Shaping a minibinder for glucosamine-6-phosphate isomerase

A phenylalanine near the end of the target chain marks this site on glucosamine-6-phosphate isomerase from Staphylococcaceae. Side chains from two helices of an 83-residue minibinder gather around its ring. All structures and binding outcomes here are computed estimates, and none has been measured.

Target sequence: MALNFRIYETKHDADLFLADQLRKQISLNPDSTLVLDLNDTLDNAYDYLIGEVNNHPVNLANVKLLLANGDGGAKFNALDIPEQQIRNVKSDDDLNRYLDKKEKVNVAVLNLDHEFKGFKSGSSDDLFKAKELFIYASGSGASETVRKLYDADMSKDSPLSKVKNHRMVTVILDAEAASKLDRDIREFYTYKFA

Starting binder: SLFEEIARSAADYVESNPDDPELFKRTLREGAQNLVRLLKMYGRPDAEREARRILAQAERAGDDNEARRRAFERMKRLVERLT

A model of the two together, with the target as the first chain:
Amino acid sequence: MALNFRIYETKHDADLFLADQLRKQISLNPDSTLVLDLNDTLDNAYDYLIGEVNNHPVNLANVKLLLANGDGGAKFNALDIPEQQIRNVKSDDDLNRYLDKKEKVNVAVLNLDHEFKGFKSGSSDDLFKAKELFIYASGSGASETVRKLYDADMSKDSPLSKVKNHRMVTVILDAEAASKLDRDIREFYTYKFA
Amino acid sequence: SLFEEIARSAADYVESNPDDPELFKRTLREGAQNLVRLLKMYGRPDAEREARRILAQAERAGDDNEARRRAFERMKRLVERLT
């Protein structure tokens, strides 16, 4: 099992951690392709990302933002990313249309809810082949699904099993979302944002 | 056990793919940090000392992939002893 939980006492700190990881990814690889789940739960993390990039400029000329599971994304226009490199995607077909044959998604950020599929309405097999996954959950309403991810049978062909089988997964939680995990798990994986 | 599960996970997390040396560098450092944290939490001072040496070796390696690979092999041996 390769799941790496990151539990923060507050949603604010979980949002800051995710934003910091995404900025670091872009700074390290200015040719990154990112899939960002458009879910209201992640809105503040994306606001912090935009603020961090604007205060600490990074090279955005070759960054691709692929926006999943929603119709929004106007806030990302505040970044100096060429408009043709920001696209909404609904499936692996959309994903593959925007990526060259050799390109892979570097990072996918996905919100974990009880209907978790990757893309809401399309095939996600290639989405789950992203080099790195950030799985995000916040609030007590997500706690049962977080437990289901932890308990998921790795031999099955389900979205949770694909996450659990992935080599590079960070599961970012606030304390409420982690509340159904065993106490020893919560103690080991609880961090303070520095 | 949870201890063994976390120890295995630290080594499994390391991505030693030569096509992405920065990912190898990051995941090796983070895996070693997780081992240090685990061994401190469970009161294993001899193993914790070894994990701290592995972490220091990984950080001193810089861009030297051979040094990073040596640190990773050392980590795998430590995890084997713990599990």

That phenylalanine is target Phe188. Below, target residues are marked as such, and all others belong to the binder. Each candidate is made from the current lead, initially the starting binder, and compared with it. Mutations carry forward only when a candidate takes the lead.

Does Arg37→Met make the binder more or less sticky? Far less sticky, by prediction. Arg37, on helix 2, hydrogen-bonds to the backbone of target Phe188 and Thr190 and lies against target Phe188 and Tyr191. A methionine side chain cannot donate those bonds, which may be why no reliable binding arrangement emerges.

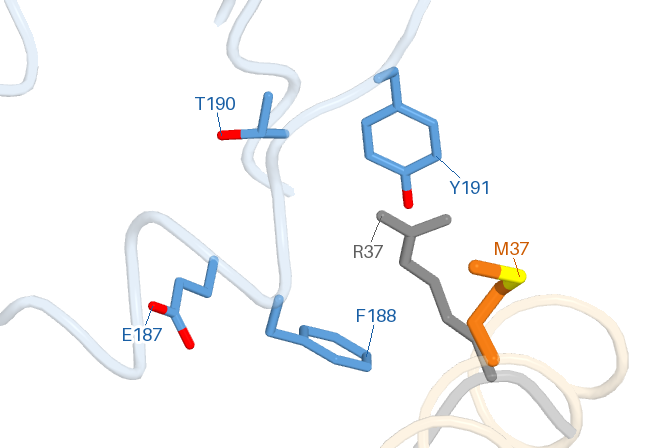
Arg37→Met beside target Phe188, Thr190 and Tyr191, with the old side chain gray, the new one orange and target residues blue. These views use one predicted model apiece and draw its polar contacts as dashes; the text counts only contacts that most of the models share.

What is the likely effect of Ile6→Tyr/Glu15→Arg/Leu23→Arg? A large predicted loss in binding. In the current lead, Ile6 touches target Phe188, Glu15 pairs with target Arg167, and Leu23 rests on target Met168. The candidate cannot be placed with confidence. Repulsion between Arg15 and target Arg167 is plausible, but any of the mutations could be responsible.

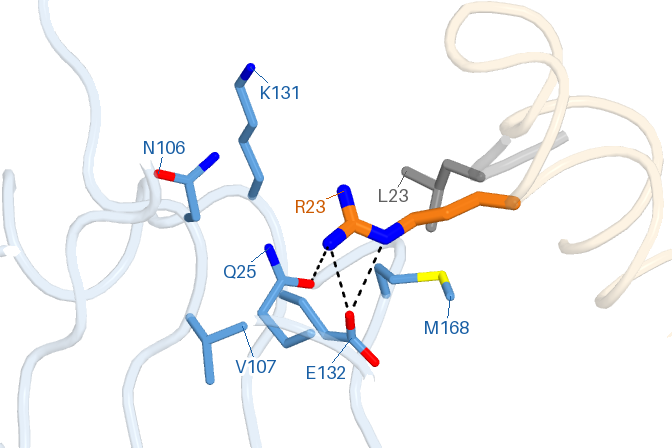
Leu23→Arg near target Lys131, Glu132 and Met168.

Does Leu2→Phe/Arg26→Leu/Leu38→Lys disrupt or promote association? It severely disrupts modelled association, leaving the binder's position uncertain. Beforehand, Leu2 sits against target Asp184 and Ile185, Arg26 forms a salt bridge with target Glu132, and Leu38 meets target Phe188. Leucine cannot keep that bridge, though this candidate does not isolate the cost.

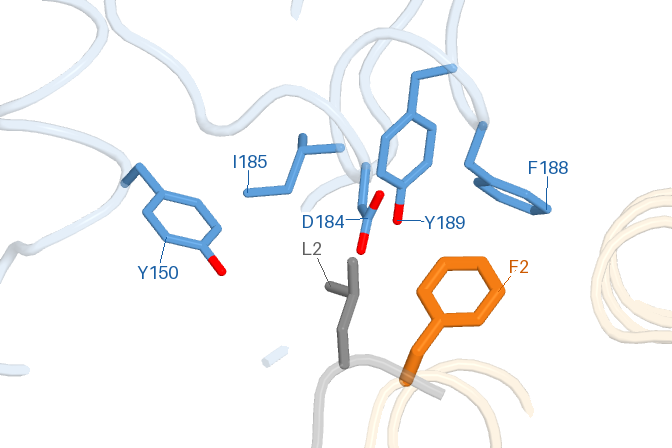
Leu2→Phe, overlaid on the earlier design's pose, near target Asp184, Ile185 and Phe188.

Does Ser16→Ala strengthen the binder's hold? Yes, predicted binding strengthens greatly, and this candidate becomes the current lead. Ser16, on helix 1, has no lasting target contact, whereas alanine nestles against target Arg167 and Met168. A small nonpolar group probably suits the hydrocarbon stretches of those side chains. Nearby, Asp12 gains contact with target Met1, while Ser9 loses its hydrogen bond to that residue's backbone.

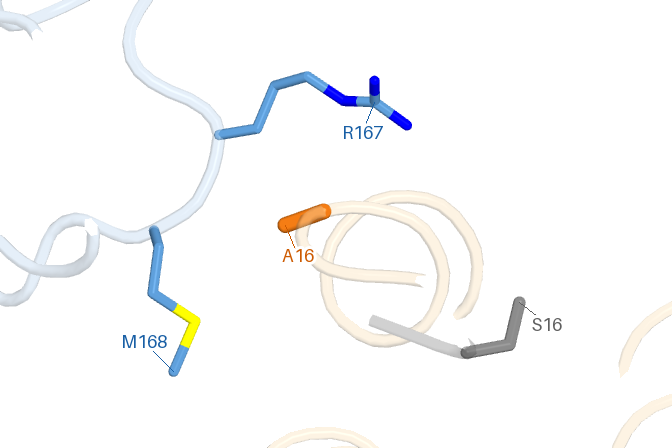
Ser16→Ala beside target Arg167 and Met168, with the old binder overlaid on the new pose.

What does Asp20→Ala/Arg26→Gln/Asn34→Asp do to affinity? It sharply reduces predicted affinity, and no dependable complex results. Asp20, in a loop, and Arg26, on helix 2, form salt bridges with target Lys131 and Glu132 respectively, while Asn34 only grazes target Asn4, Phe188 and Tyr191. Removing the paired charges is a likely cause, although the new charge at position 34 may contribute.

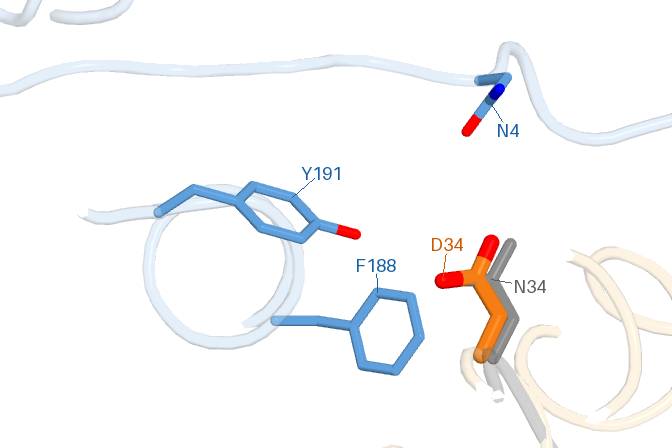
Asn34→Asp, overlaid on the earlier design's pose, near target Asn4, Phe188 and Tyr191.

Is binding enhanced by Arg37→Lys? No, computed binding is essentially unaltered, so the current lead stays. Lysine keeps the hydrogen bonds to the backbone of target Phe188 and Thr190, suggesting that another long, positive donor can do this job. It gives up contact with target Tyr191, but Asn34 now bonds to that residue and touches target Phe188, and Tyr13 bonds to target Asn4.

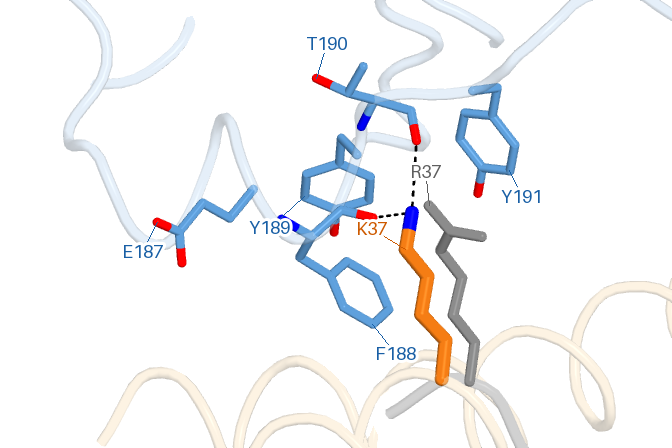
Arg37→Lys beside target Phe188, Thr190 and Tyr191.

With Glu15→Asp/Ala16→Arg/Glu22→Ala, does the binder become more or less sticky? Less sticky, in the prediction. Positions 15 and 22 lose their faint contacts with target Arg167 and Leu28 respectively. Arg16 reaches target Met1 and hydrogen-bonds with target His166 and Arg167, but lacks alanine's contact with target Met168. New hydrogen bonds do not guarantee improvement, and the blame here cannot be divided.

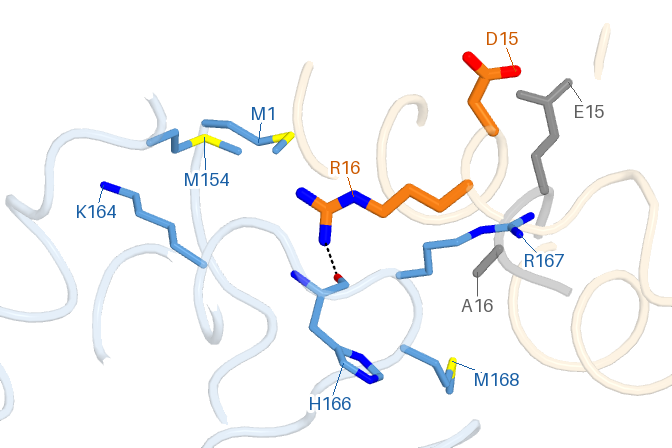
Glu15→Asp/Ala16→Arg near target Met1, His166, Arg167 and Met168.

What is the likely effect of Met41→Arg? A large loss in modelled binding. Met41, on helix 2, lies against target Glu187 and Phe188. Arginine trades that packing for a salt bridge with target Glu187, and Asp12 loses touch with target Met1. In this setting, the bridge apparently fails to repay the lost packing.

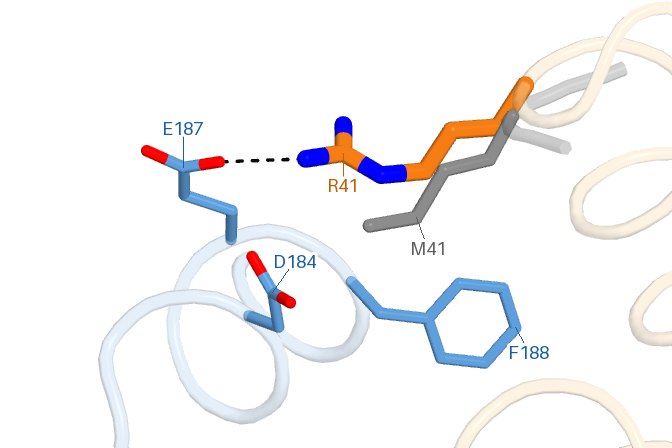
Met41→Arg near target Asp184, Glu187 and Phe188.

Does Ile6→Phe/Ser9→Glu/Leu38→Val disrupt or promote association? Predicted association is badly disrupted, with no trustworthy placement of the binder. In the current lead, Ile6 and Leu38 both touch target Phe188, and Ser9 brushes target Met1 and Ala2. Reshaping the side chains around the ring may spoil the fit, but so might the larger, charged Glu9.

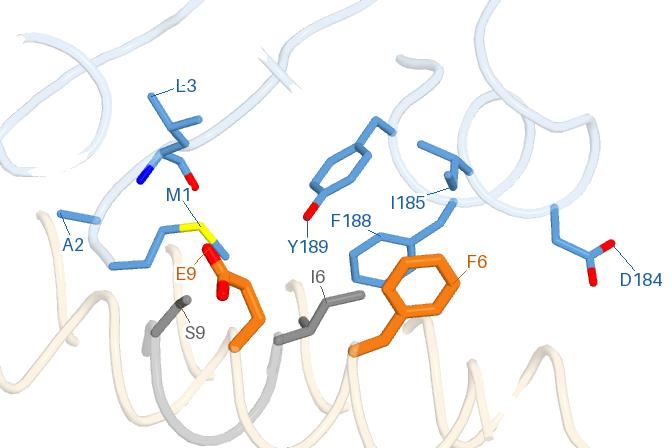
Ile6→Phe/Ser9→Glu near target Met1, Ala2, Phe188 and Tyr189.

Does Ser9→Ala strengthen the binder's hold? No, binding is expected to weaken. Alanine turns a glancing contact on helix 1 into packing against target Ala2. Elsewhere, however, Asp20 loses its bridge to target Lys131, and Arg37 its bond to the backbone of target Thr190. The local gain may come with a shift that costs more than it brings.

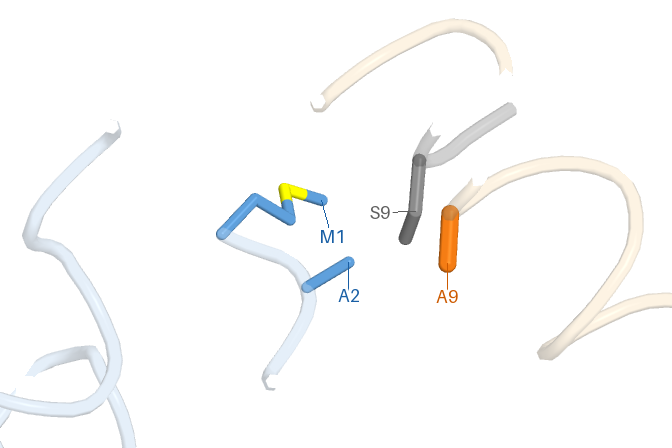
Ser9→Ala beside target Met1 and Ala2.

What does Tyr13→Arg/Arg37→Lys/Met41→Arg do to affinity? It raises predicted affinity, and all three mutations enter the current lead. Where Tyr13 touches only target Met168, Arg13 also meets target Asn4 and hydrogen-bonds to the backbone of target Val169. Lys37 keeps its packing and backbone bond at target Phe188, though not the contacts with target Thr190 and Tyr191. Arg41 leaves target Phe188 to lie along target Glu187 and form a salt bridge with it. Alone, Arg37→Lys is neutral and Met41→Arg very harmful, so Arg13 may be decisive, but it is never tried alone and the gain belongs to the combination.

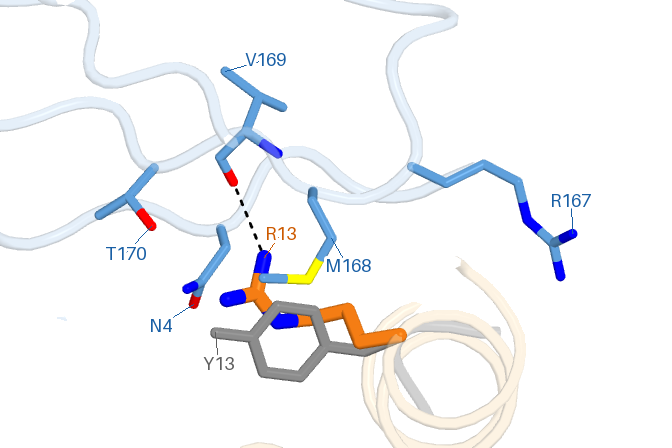
Tyr13→Arg near target Asn4, Met168 and Val169.

Is binding enhanced by Leu38→Asp? No, modelled binding stays about the same, and the current lead keeps leucine. Both side chains reach from helix 2 to target Phe188. A charge replacing a greasy group beside a ring often costs something, so this position may be partly open to water.

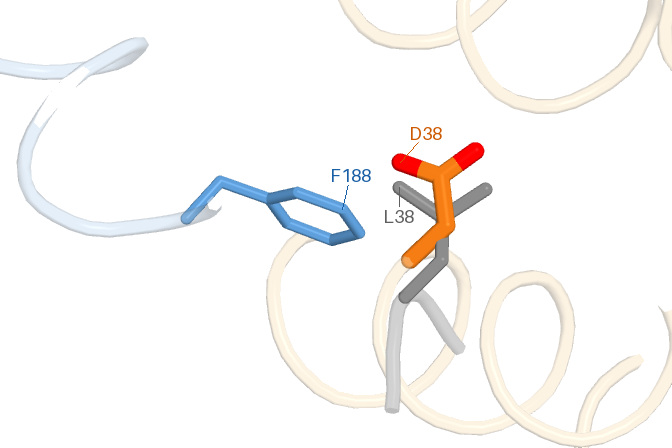
Leu38→Asp beside target Phe188.

Does Arg26→Ser make the binder more or less sticky? Much less sticky, as computed. Short, neutral serine loses the salt bridge to target Glu132 and finds no stable replacement. The bridge from Glu15 to target Arg167 also disappears. This suggests that Arg26 anchors the region, consistent with both earlier candidates that remove it.

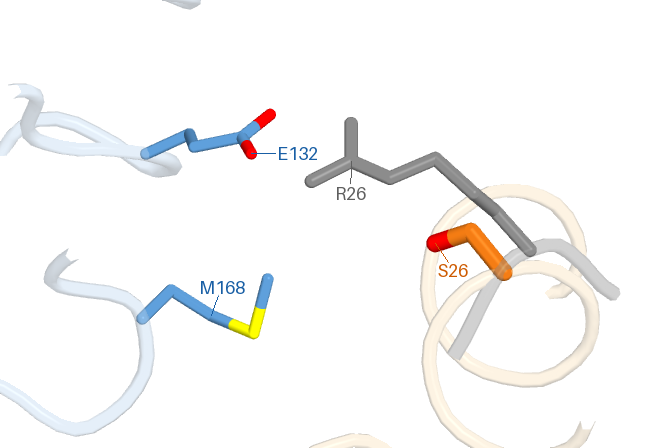
Arg26→Ser near target Glu132 and Met168.

What is the likely effect of Lys37→Asp? A large predicted loss. Aspartate still touches target Phe188 but no longer bonds to its backbone, and Arg13 switches its backbone bond from target Val169 to target Ala2. Together with the methionine result, this suggests that position 37 needs a positive hydrogen-bond donor for the target's carbonyl oxygens.

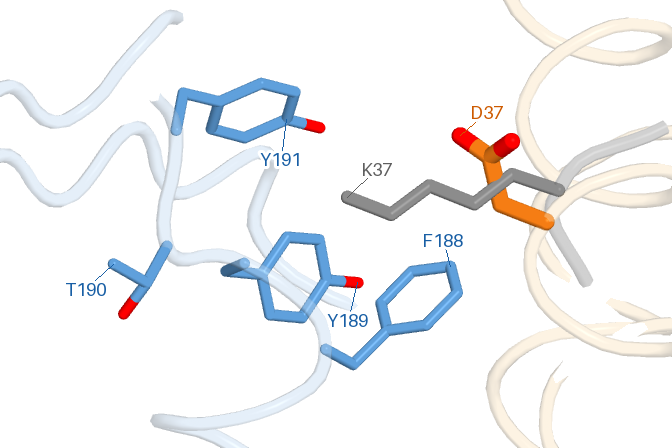
Lys37→Asp near target Phe188, Thr190 and Tyr191.

Does Arg52→Glu disrupt or promote association? It promotes predicted association, and the candidate becomes the current lead. Position 52 is on helix 3, where neither side chain makes steady contact with the target. Elsewhere, loop residue Asn17 gains packing against target Lys131. The charge reversal may act indirectly, but the contacts do not explain how.

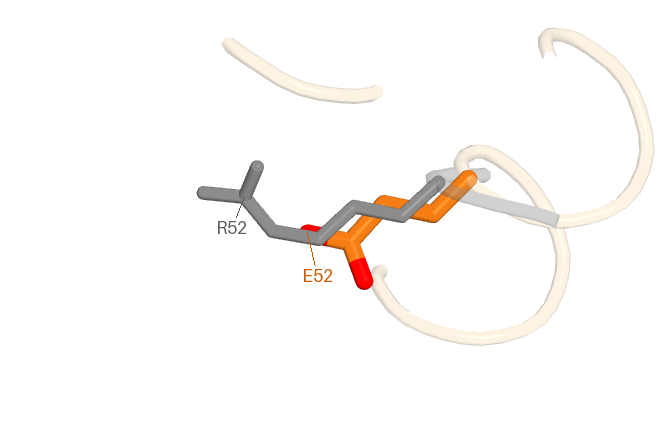
Arg52→Glu, with no target residue close enough to be drawn.

The best design overall carries Tyr13→Arg/Ser16→Ala/Arg37→Lys/Met41→Arg/Arg52→Glu. Its interface is modelled with confidence, and its predicted binding is far better than the starting binder's.

Final binder: SLFEEIARSAADRVEANPDDPELFKRTLREGAQNLVKLLKRYGRPDAEREAERILAQAERAGDDNEARRRAFERMKRLVERLT

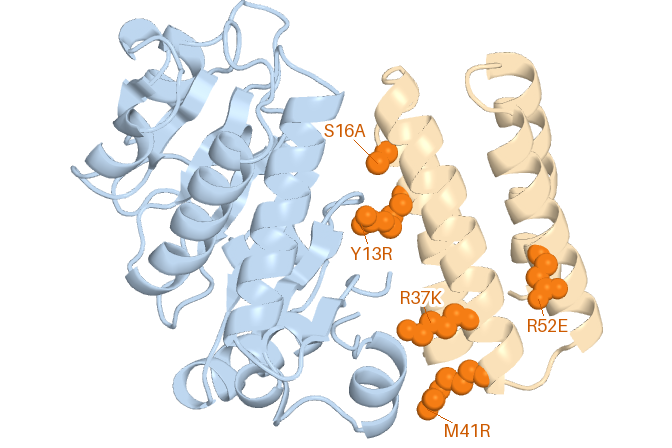
The whole final complex, with the target pale blue, the binder pale orange and side chains that differ from the start as orange spheres.

The predictions favor a binder that grips this target with helices 1 and 2. Single mutations give the clearest guidance: arginine or lysine at position 37 to bond with the backbone of target Phe188, arginine at 26 to pair with target Glu132, and a small nonpolar alanine at 16 against target Arg167. They also favor serine over alanine at 9 and, for unclear reasons, glutamate over arginine at 52. Arginines at 13 and 41 are favored as a set with Lys37.

The best design also keeps nonpolar Leu2 and Ile6 against the target helix bearing Phe188, and acidic Glu15 and Asp20 opposite target Arg167 and Lys131, though none of these is tested singly. Position 38 accepts either leucine or aspartate. The predictions warn against removing the positive charge at 26 or 37, introducing Arg41 on its own, and pursuing a new local contact at the expense of established ones.